Interviewer: The binder covers a patch of helix, strand and loop on a DUF600 domain-containing protein from Sphingobacterium.

The target sequence is MKTIDEIYHAIADNIKTVIGEEWGSAELKIETIGTMVSFTGEYADLTMDKKQINVDEFDFQLTFDILELHRITTANESNKWNKATVHLTSAGKFSMEFSWDQRYYDEIDRLSKQ

The starting nanobody is DVQLVESGGGSVQAGGSLRLSCAASGRTDSTKYMAWFRQAPGKEREFVVAISVSSGKPSYADSVKGRFTISVDNAKDTVYLQMNSLKPEDTAVYYCAALTHRTVDPNDPSYWGLGTQVTVSS

Structure prediction before any mutation:
């Protein structure tokens, strides 16, 4: 079992490892419903050009780490989320913002009852 | 549509080894990972290992790291799991999976084989 801090570290390490060149800032968007986790991400190189993070190269264990983060952070039902945004700089500044997208929830719920 | 057939399961004493095979057929061009999951009696299906189709980079669950090794024979479209230093807690049905995205949902039948039993006795 990982702590929240260990999971944040794993997220940052995966971003740094996959980028593979010098960079300034990165943004990773995370979506989760049930046991599914989806990543999309962009980073800026040193000339401020935006490039895609090749998220398919993340350690697959990160999927499990995100599900554990979700379990820990939503143990109190008042703190639900199905979307998160990570901001990371090459200097090591890390932040993570959580949000609830009701349309996304409703669409997945509707499809699951078909 | 991918079809997956596992083989190589059996019974072994603790400390022993087994090698599982997963033969894949059908369309695999959207597959991003090949993986092994396992399910012990009365427990949820759990992640064991995945290998990236594009890079060949494996990712192991902590409980099997150093004991299990995943490999791929592209000529035979077959994925292998070499399991060494087996423990009684490794007893489970082992499922091969072909994943188009990151999911741990064992209830998605389009991506799973039927499983092969591994039993490790003390």

What holds them together?

Designer: Several binder side chains gather around target Phe60, while the binder's CDR3 loop lies along the target strand carrying Met36 and Val37. Numbering is sequential along each chain, not by an antibody scheme. All structures and binding outcomes here are computed, not measured.

Interviewer: The first trial combines p.Tyr33Thr in CDR1 and p.Ser59Asn in CDR2. Both old residues touch target Phe60, and Ser59 hydrogen-bonds to its backbone and to target Asp59. Is binding up, down or flat?

Designer: Down, in the prediction, with no reliable placement on the target. Losing the ring or lengthening the serine could each be responsible.

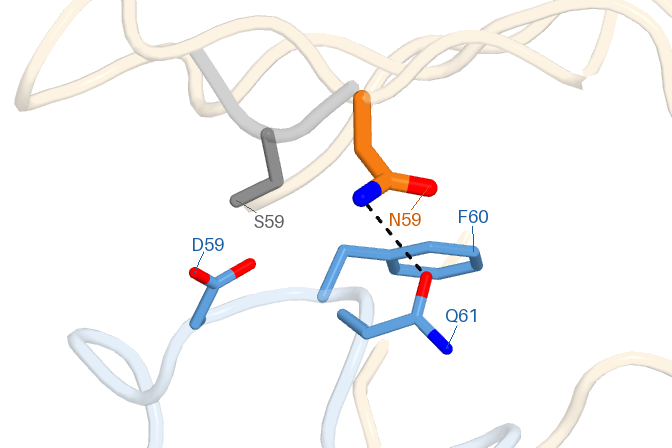
The p.Ser59Asn change beside target Asp59, Phe60 and Gln61, with the old side chain gray, the new one orange and the target's residues blue. The close-ups each come from a single predicted structure, whose polar contacts are dashed; the description keeps to bonds found in a majority of the models.

Interviewer: Arg102 in CDR3 touches target Phe39, Phe60 and Thr63. It hydrogen-bonds to Thr63 and the backbones of Val55 and Phe58, and pairs backbones with Val37. Does p.Arg102Tyr reduce the binder's hold?

Designer: Yes, the predicted hold is reduced, and the binder's position becomes uncertain. A rigid tyrosine probably cannot replace arginine's flexible reach and multiple hydrogen-bond donors.

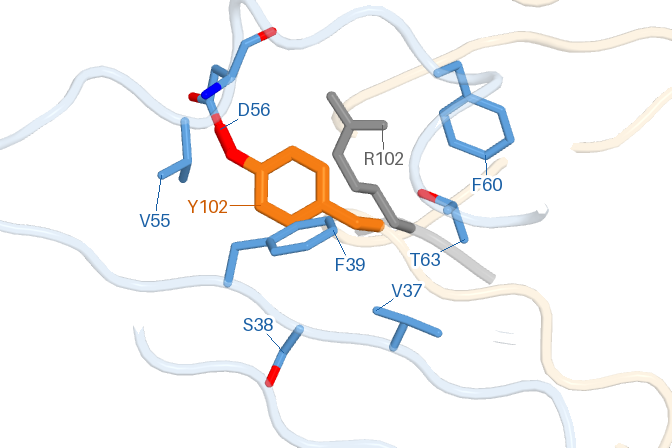
The p.Arg102Tyr change among target Val37, Phe39, Val55, Phe60 and Thr63.

Interviewer: In CDR2, Ala50 rests against target Phe60 and Ser55 grazes target Glu57. True or false: p.Ala50Asp with p.Ser55Asn binds less tightly than the best design so far.

Designer: True, as modelled, and no dependable arrangement emerges. I suspect the cost of burying a charge beside Phe60, though the two changes aren't separated.

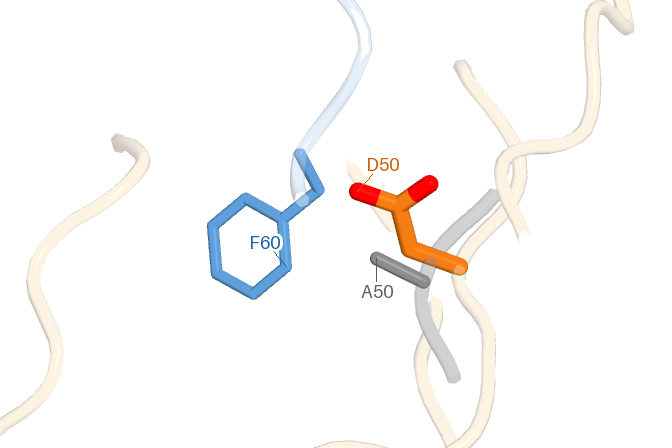
The p.Ala50Asp change next to target Phe60.

Interviewer: Binder Tyr33 lies against target Phe60. With p.Tyr33Gly alone, is binding tightened or loosened?

Designer: Loosened, by the look of the prediction, which cannot place the binder with confidence. Glycine removes the whole side chain, presumably leaving Phe60 less covered and the loop more flexible.

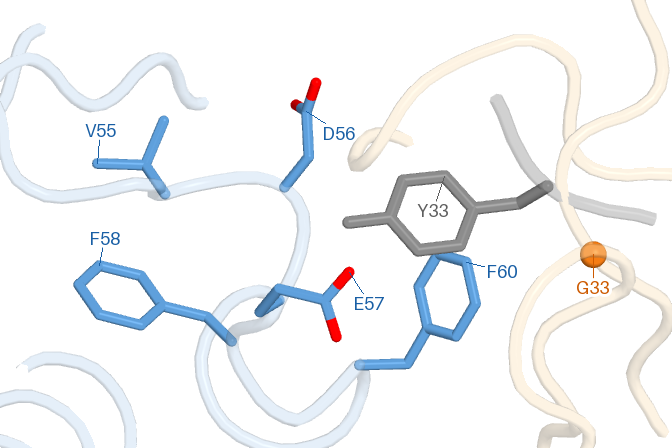
The p.Tyr33Gly change near target Asp56, Phe58 and Phe60.

Interviewer: Ala50 offers target Phe60 only a methyl group. Does p.Ala50Phe leave the target bound more firmly than the best design so far does?

Designer: No, about as firmly, by the computation. Binder Phe50 touches Phe60, while Tyr33 leaves that ring to contact and hydrogen-bond with target Asp56, and Ser55 settles against Glu57. One ring seems to take over from another for no net gain, so Ala50 stays.

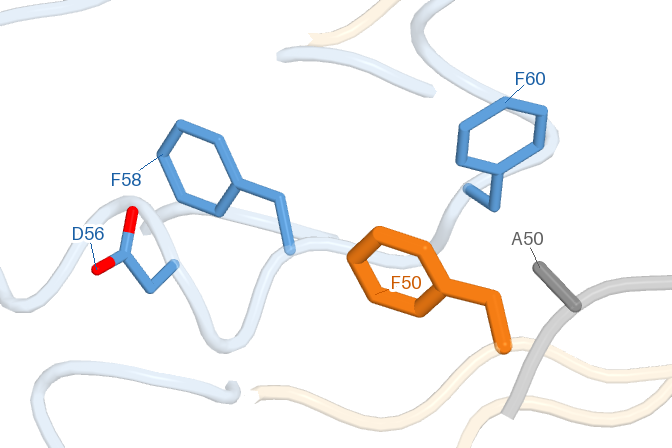
The p.Ala50Phe change with target Asp56, Phe58 and Phe60.

Interviewer: Is p.Ala50Tyr, replacing that same methyl beside target Phe60, bad news for binding?

Designer: Yes, the prediction is bad news, and the complex is left unresolved. Tyrosine differs from the tolerated phenylalanine by just a hydroxyl, which may lack room or a hydrogen-bond partner.

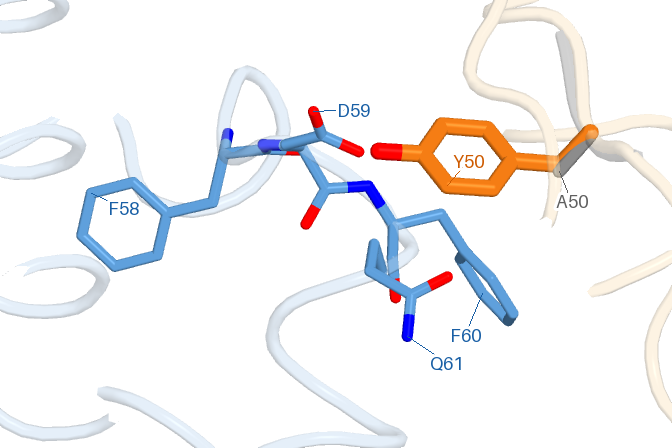
The p.Ala50Tyr variant laid onto the earlier design's pose, near target Asp59, Phe60 and Gln61.

Interviewer: Now p.Ala50Tyr comes with p.Arg102Lys, altering both the Phe60 contact and the arginine that bonds to target Val55, Phe58 and Thr63. Up, down or flat?

Designer: Predicted binding is down, without a trustworthy pose. Lysine keeps the charge but has fewer hydrogen-bonding options. Still, Tyr50 loses ground by itself, so this says little about lysine.

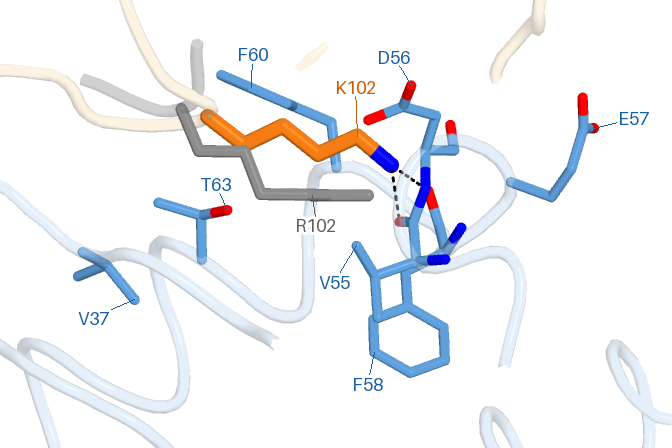
The p.Arg102Lys change among target Val37, Val55, Phe58 and Thr63.

Interviewer: Binder Lys57 in CDR2 brushes target Glu57 and Asp59, and binder Ser59 bonds to Asp59 and the Phe60 backbone. Do p.Lys57Tyr and p.Ser59Lys reduce the hold?

Designer: Yes, the modelled hold weakens, and no clear pose appears. The pair moves a positive charge along an acidic stretch and replaces a small hydrogen bonder with a long chain. Either might hurt.

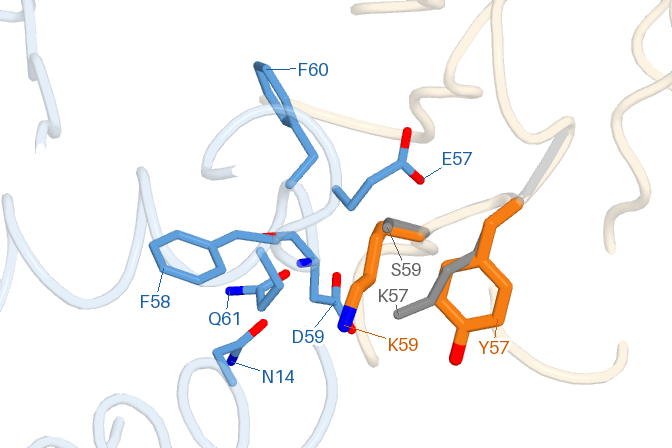
The p.Lys57Tyr and p.Ser59Lys variant laid onto the earlier design's pose, by target Glu57, Asp59 and Phe60.

Interviewer: Ser55 skims target Glu57, and Arg102 reaches the backbones of target Val55 and Phe58. True or false: p.Ser55Gly with p.Arg102Glu binds less tightly than the best design so far.

Designer: True, according to the prediction, which leaves the docking in doubt. Glutamate cannot donate arginine's hydrogen bonds and may be repelled by target Asp56 and Glu57, although the glycine could contribute too.

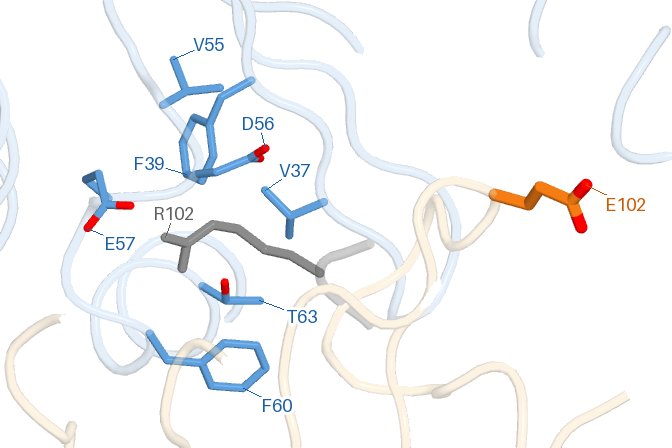
The p.Arg102Glu change laid onto the earlier design's pose, near target Val55, Asp56, Glu57 and Thr63.

Interviewer: Tyr33 meets target Phe60, while Thr103 in CDR3 lightly touches target Thr35, Met36 and Phe60. With p.Tyr33Val and p.Thr103His, is binding tightened or loosened?

Designer: Loosened, the prediction suggests, with no convincing placement. Valine is nonpolar but may be too short to stand in for tyrosine. The histidine's share is unknown.

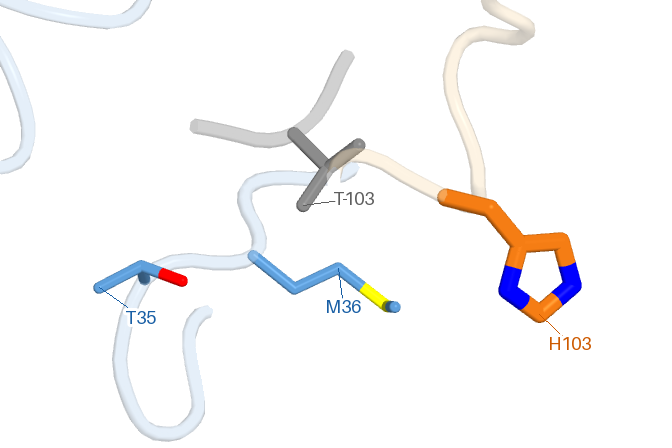
The p.Thr103His change laid onto the earlier design's pose, beside target Thr35 and Met36.

Interviewer: Tyr33 and Ala50 both border target Phe60. Do p.Tyr33Glu and p.Ala50Ile together bind more firmly than the best design so far?

Designer: No, less firmly in the prediction, and the pose is unreliable. Glutamate trades a ring for a negative charge near acidic target residues, and branched isoleucine may fit awkwardly. Neither can be singled out.

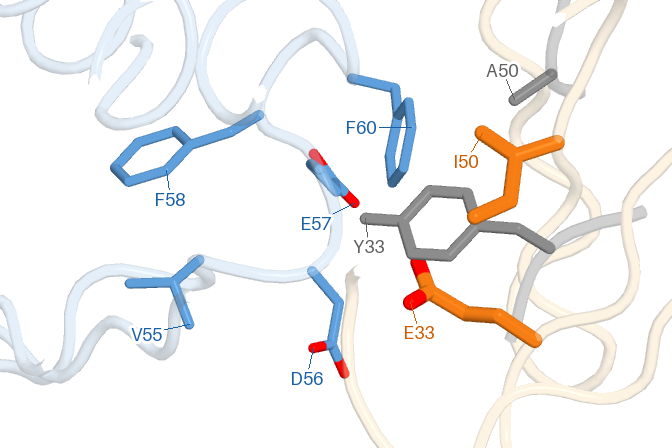
The p.Tyr33Glu and p.Ala50Ile changes near target Asp56, Glu57 and Phe60.

Interviewer: Ser52 in CDR2 grazes target Asp56, and Pro106 in CDR3 makes no consistent contact. Are p.Ser52Thr and p.Pro106Val bad news for binding?

Designer: No, they are predicted to be good news, and both are carried forward. Val106 pairs backbones with target Thr35 and nestles against Thr35, Phe64 and Leu67. Thr52 brushes target Asp56, Glu57, Phe58 and Phe60. Binder Lys57 gains a salt bridge to Asp59, Thr103 replaces His101 against Met36, and Arg102 loses its backbone bond to Val37. Unlike proline, valine has a backbone NH to donate, and its side chain suits this nonpolar patch. That is a plausible reason, but the credit belongs to the pair.

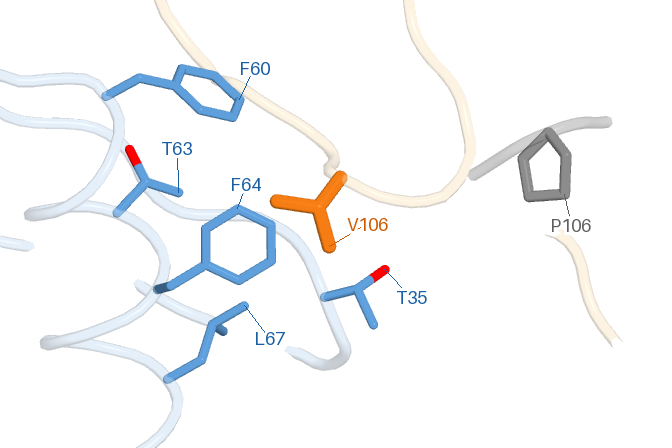
The p.Pro106Val change by target Thr35, Phe64 and Leu67, with the old binder laid onto the new pose.

Interviewer: In this new best design so far, Tyr33 touches target Phe60 and hydrogen-bonds to the Phe58 backbone. Binding after p.Tyr33Asp: up, down or flat?

Designer: Down, as computed, and the binder finds no definite position. Aspartate probably replaces neither the ring contact nor the hydroxyl's reach, and it brings negative charge toward target Asp56.

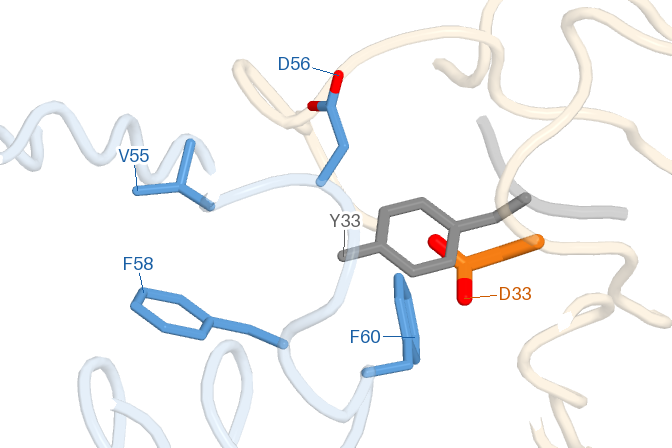
The p.Tyr33Asp change near target Asp56, Phe58 and Phe60.

Interviewer: Ala50 still sits against target Phe60. Does p.Ala50Arg reduce the hold?

Designer: Yes, the predicted hold is greatly reduced, with no credible pose. Despite the acids nearby, this spot seems to want a nonpolar group, and burying a long, charged side chain would be costly.

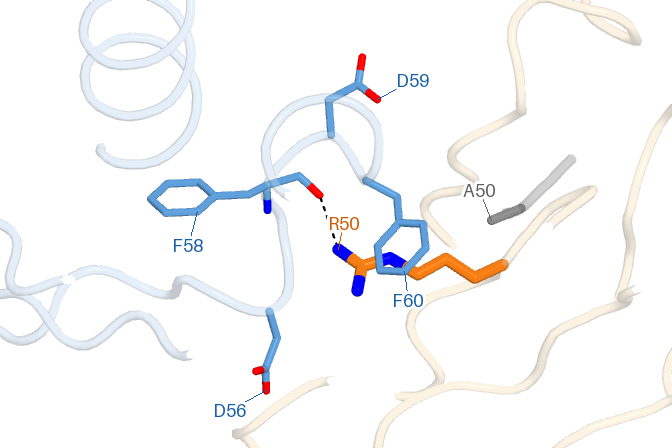
The p.Ala50Arg change with target Asp56, Asp59 and Phe60.

Interviewer: Lys32 in CDR1 lies against target Asp56 and forms a salt bridge with it. True or false: p.Lys32Arg binds less tightly than the best design so far.

Designer: False; it is predicted to bind far more tightly, and the change is kept. Arg32 retains both interactions and adds a hydrogen bond to the backbone of target Val55. Elsewhere, binder Ser54 meets Glu57, Ser59 hydrogen-bonds to Gln61, and Val104 touches Thr63. Arginine's broad, charged tip can probably engage the acid and the backbone at once, steadying the surrounding interface.

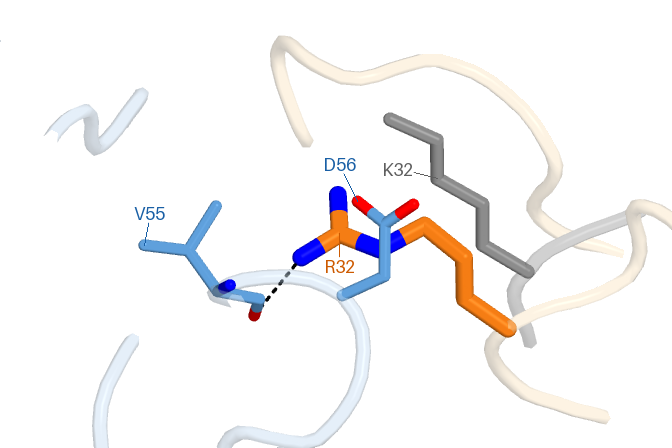
The p.Lys32Arg change beside target Val55 and Asp56.

Interviewer: Leu99 in CDR3 now only just reaches target Phe60. With p.Leu99Tyr, is binding tightened or loosened?

Designer: Tightened, by the look of the prediction, so this change stays too. Tyr99 makes fuller contact with Phe60, although binder Ser54 loses Glu57, and Val106 loses its close fit against Thr35 and Leu67. Better coverage of Phe60 by an aromatic ring apparently outweighs those losses.

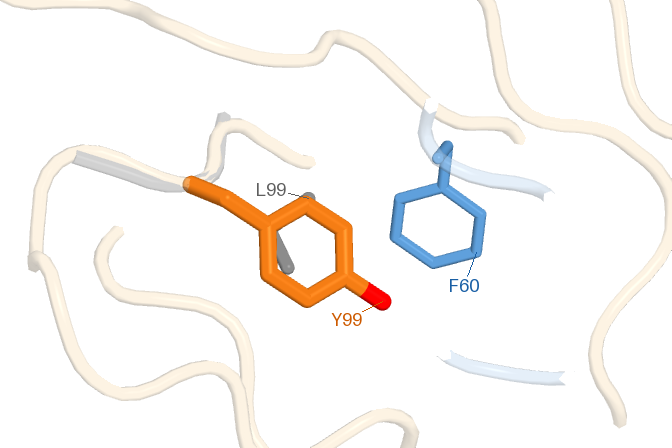
The p.Leu99Tyr change next to target Phe60.

Interviewer: Which design comes out best overall?

Designer: The one carrying p.Lys32Arg, p.Ser52Thr, p.Leu99Tyr and p.Pro106Val. Its interface is modelled with confidence, and it is predicted to bind far better than the start.

Its sequence is DVQLVESGGGSVQAGGSLRLSCAASGRTDSTRYMAWFRQAPGKEREFVVAITVSSGKPSYADSVKGRFTISVDNAKDTVYLQMNSLKPEDTAVYYCAAYTHRTVDVNDPSYWGLGTQVTVSS

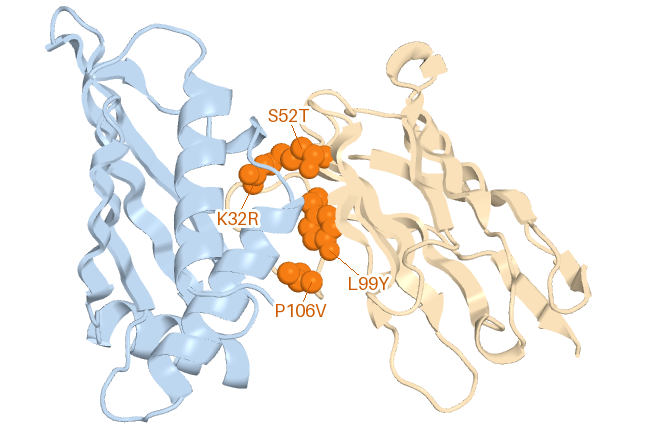
The whole final complex, with the target pale blue, the binder pale orange and the side chains that differ from the start as orange spheres.

Interviewer: What does this target want from a binder?

Designer: The predictions favor a largely aromatic enclosure for target Phe60, made from binder Tyr33, framework Phe47 and Tyr99, with Ala50 alongside.

They favor positive side chains facing the acidic stretch: binder Arg32 and Arg102 both end up in salt bridges with target Asp56, and Lys57 with Asp59. Small polar residues fit nearby, with Thr52 bonding to the Phe60 backbone and Ser59 to Gln61.

Along the target's strand and adjoining loop, they favor a CDR3 with backbone available for pairing. Binder Val104 pairs with Val37 and Val106 with Thr35, while the two valines also touch Thr63 and Phe64, respectively.

The predictions argue against shrinking Tyr33 or making it acidic, and against a charge or tyrosine at binder position 50, where phenylalanine merely breaks even. Arg102 is best left alone, though only its replacement by tyrosine is tested in isolation.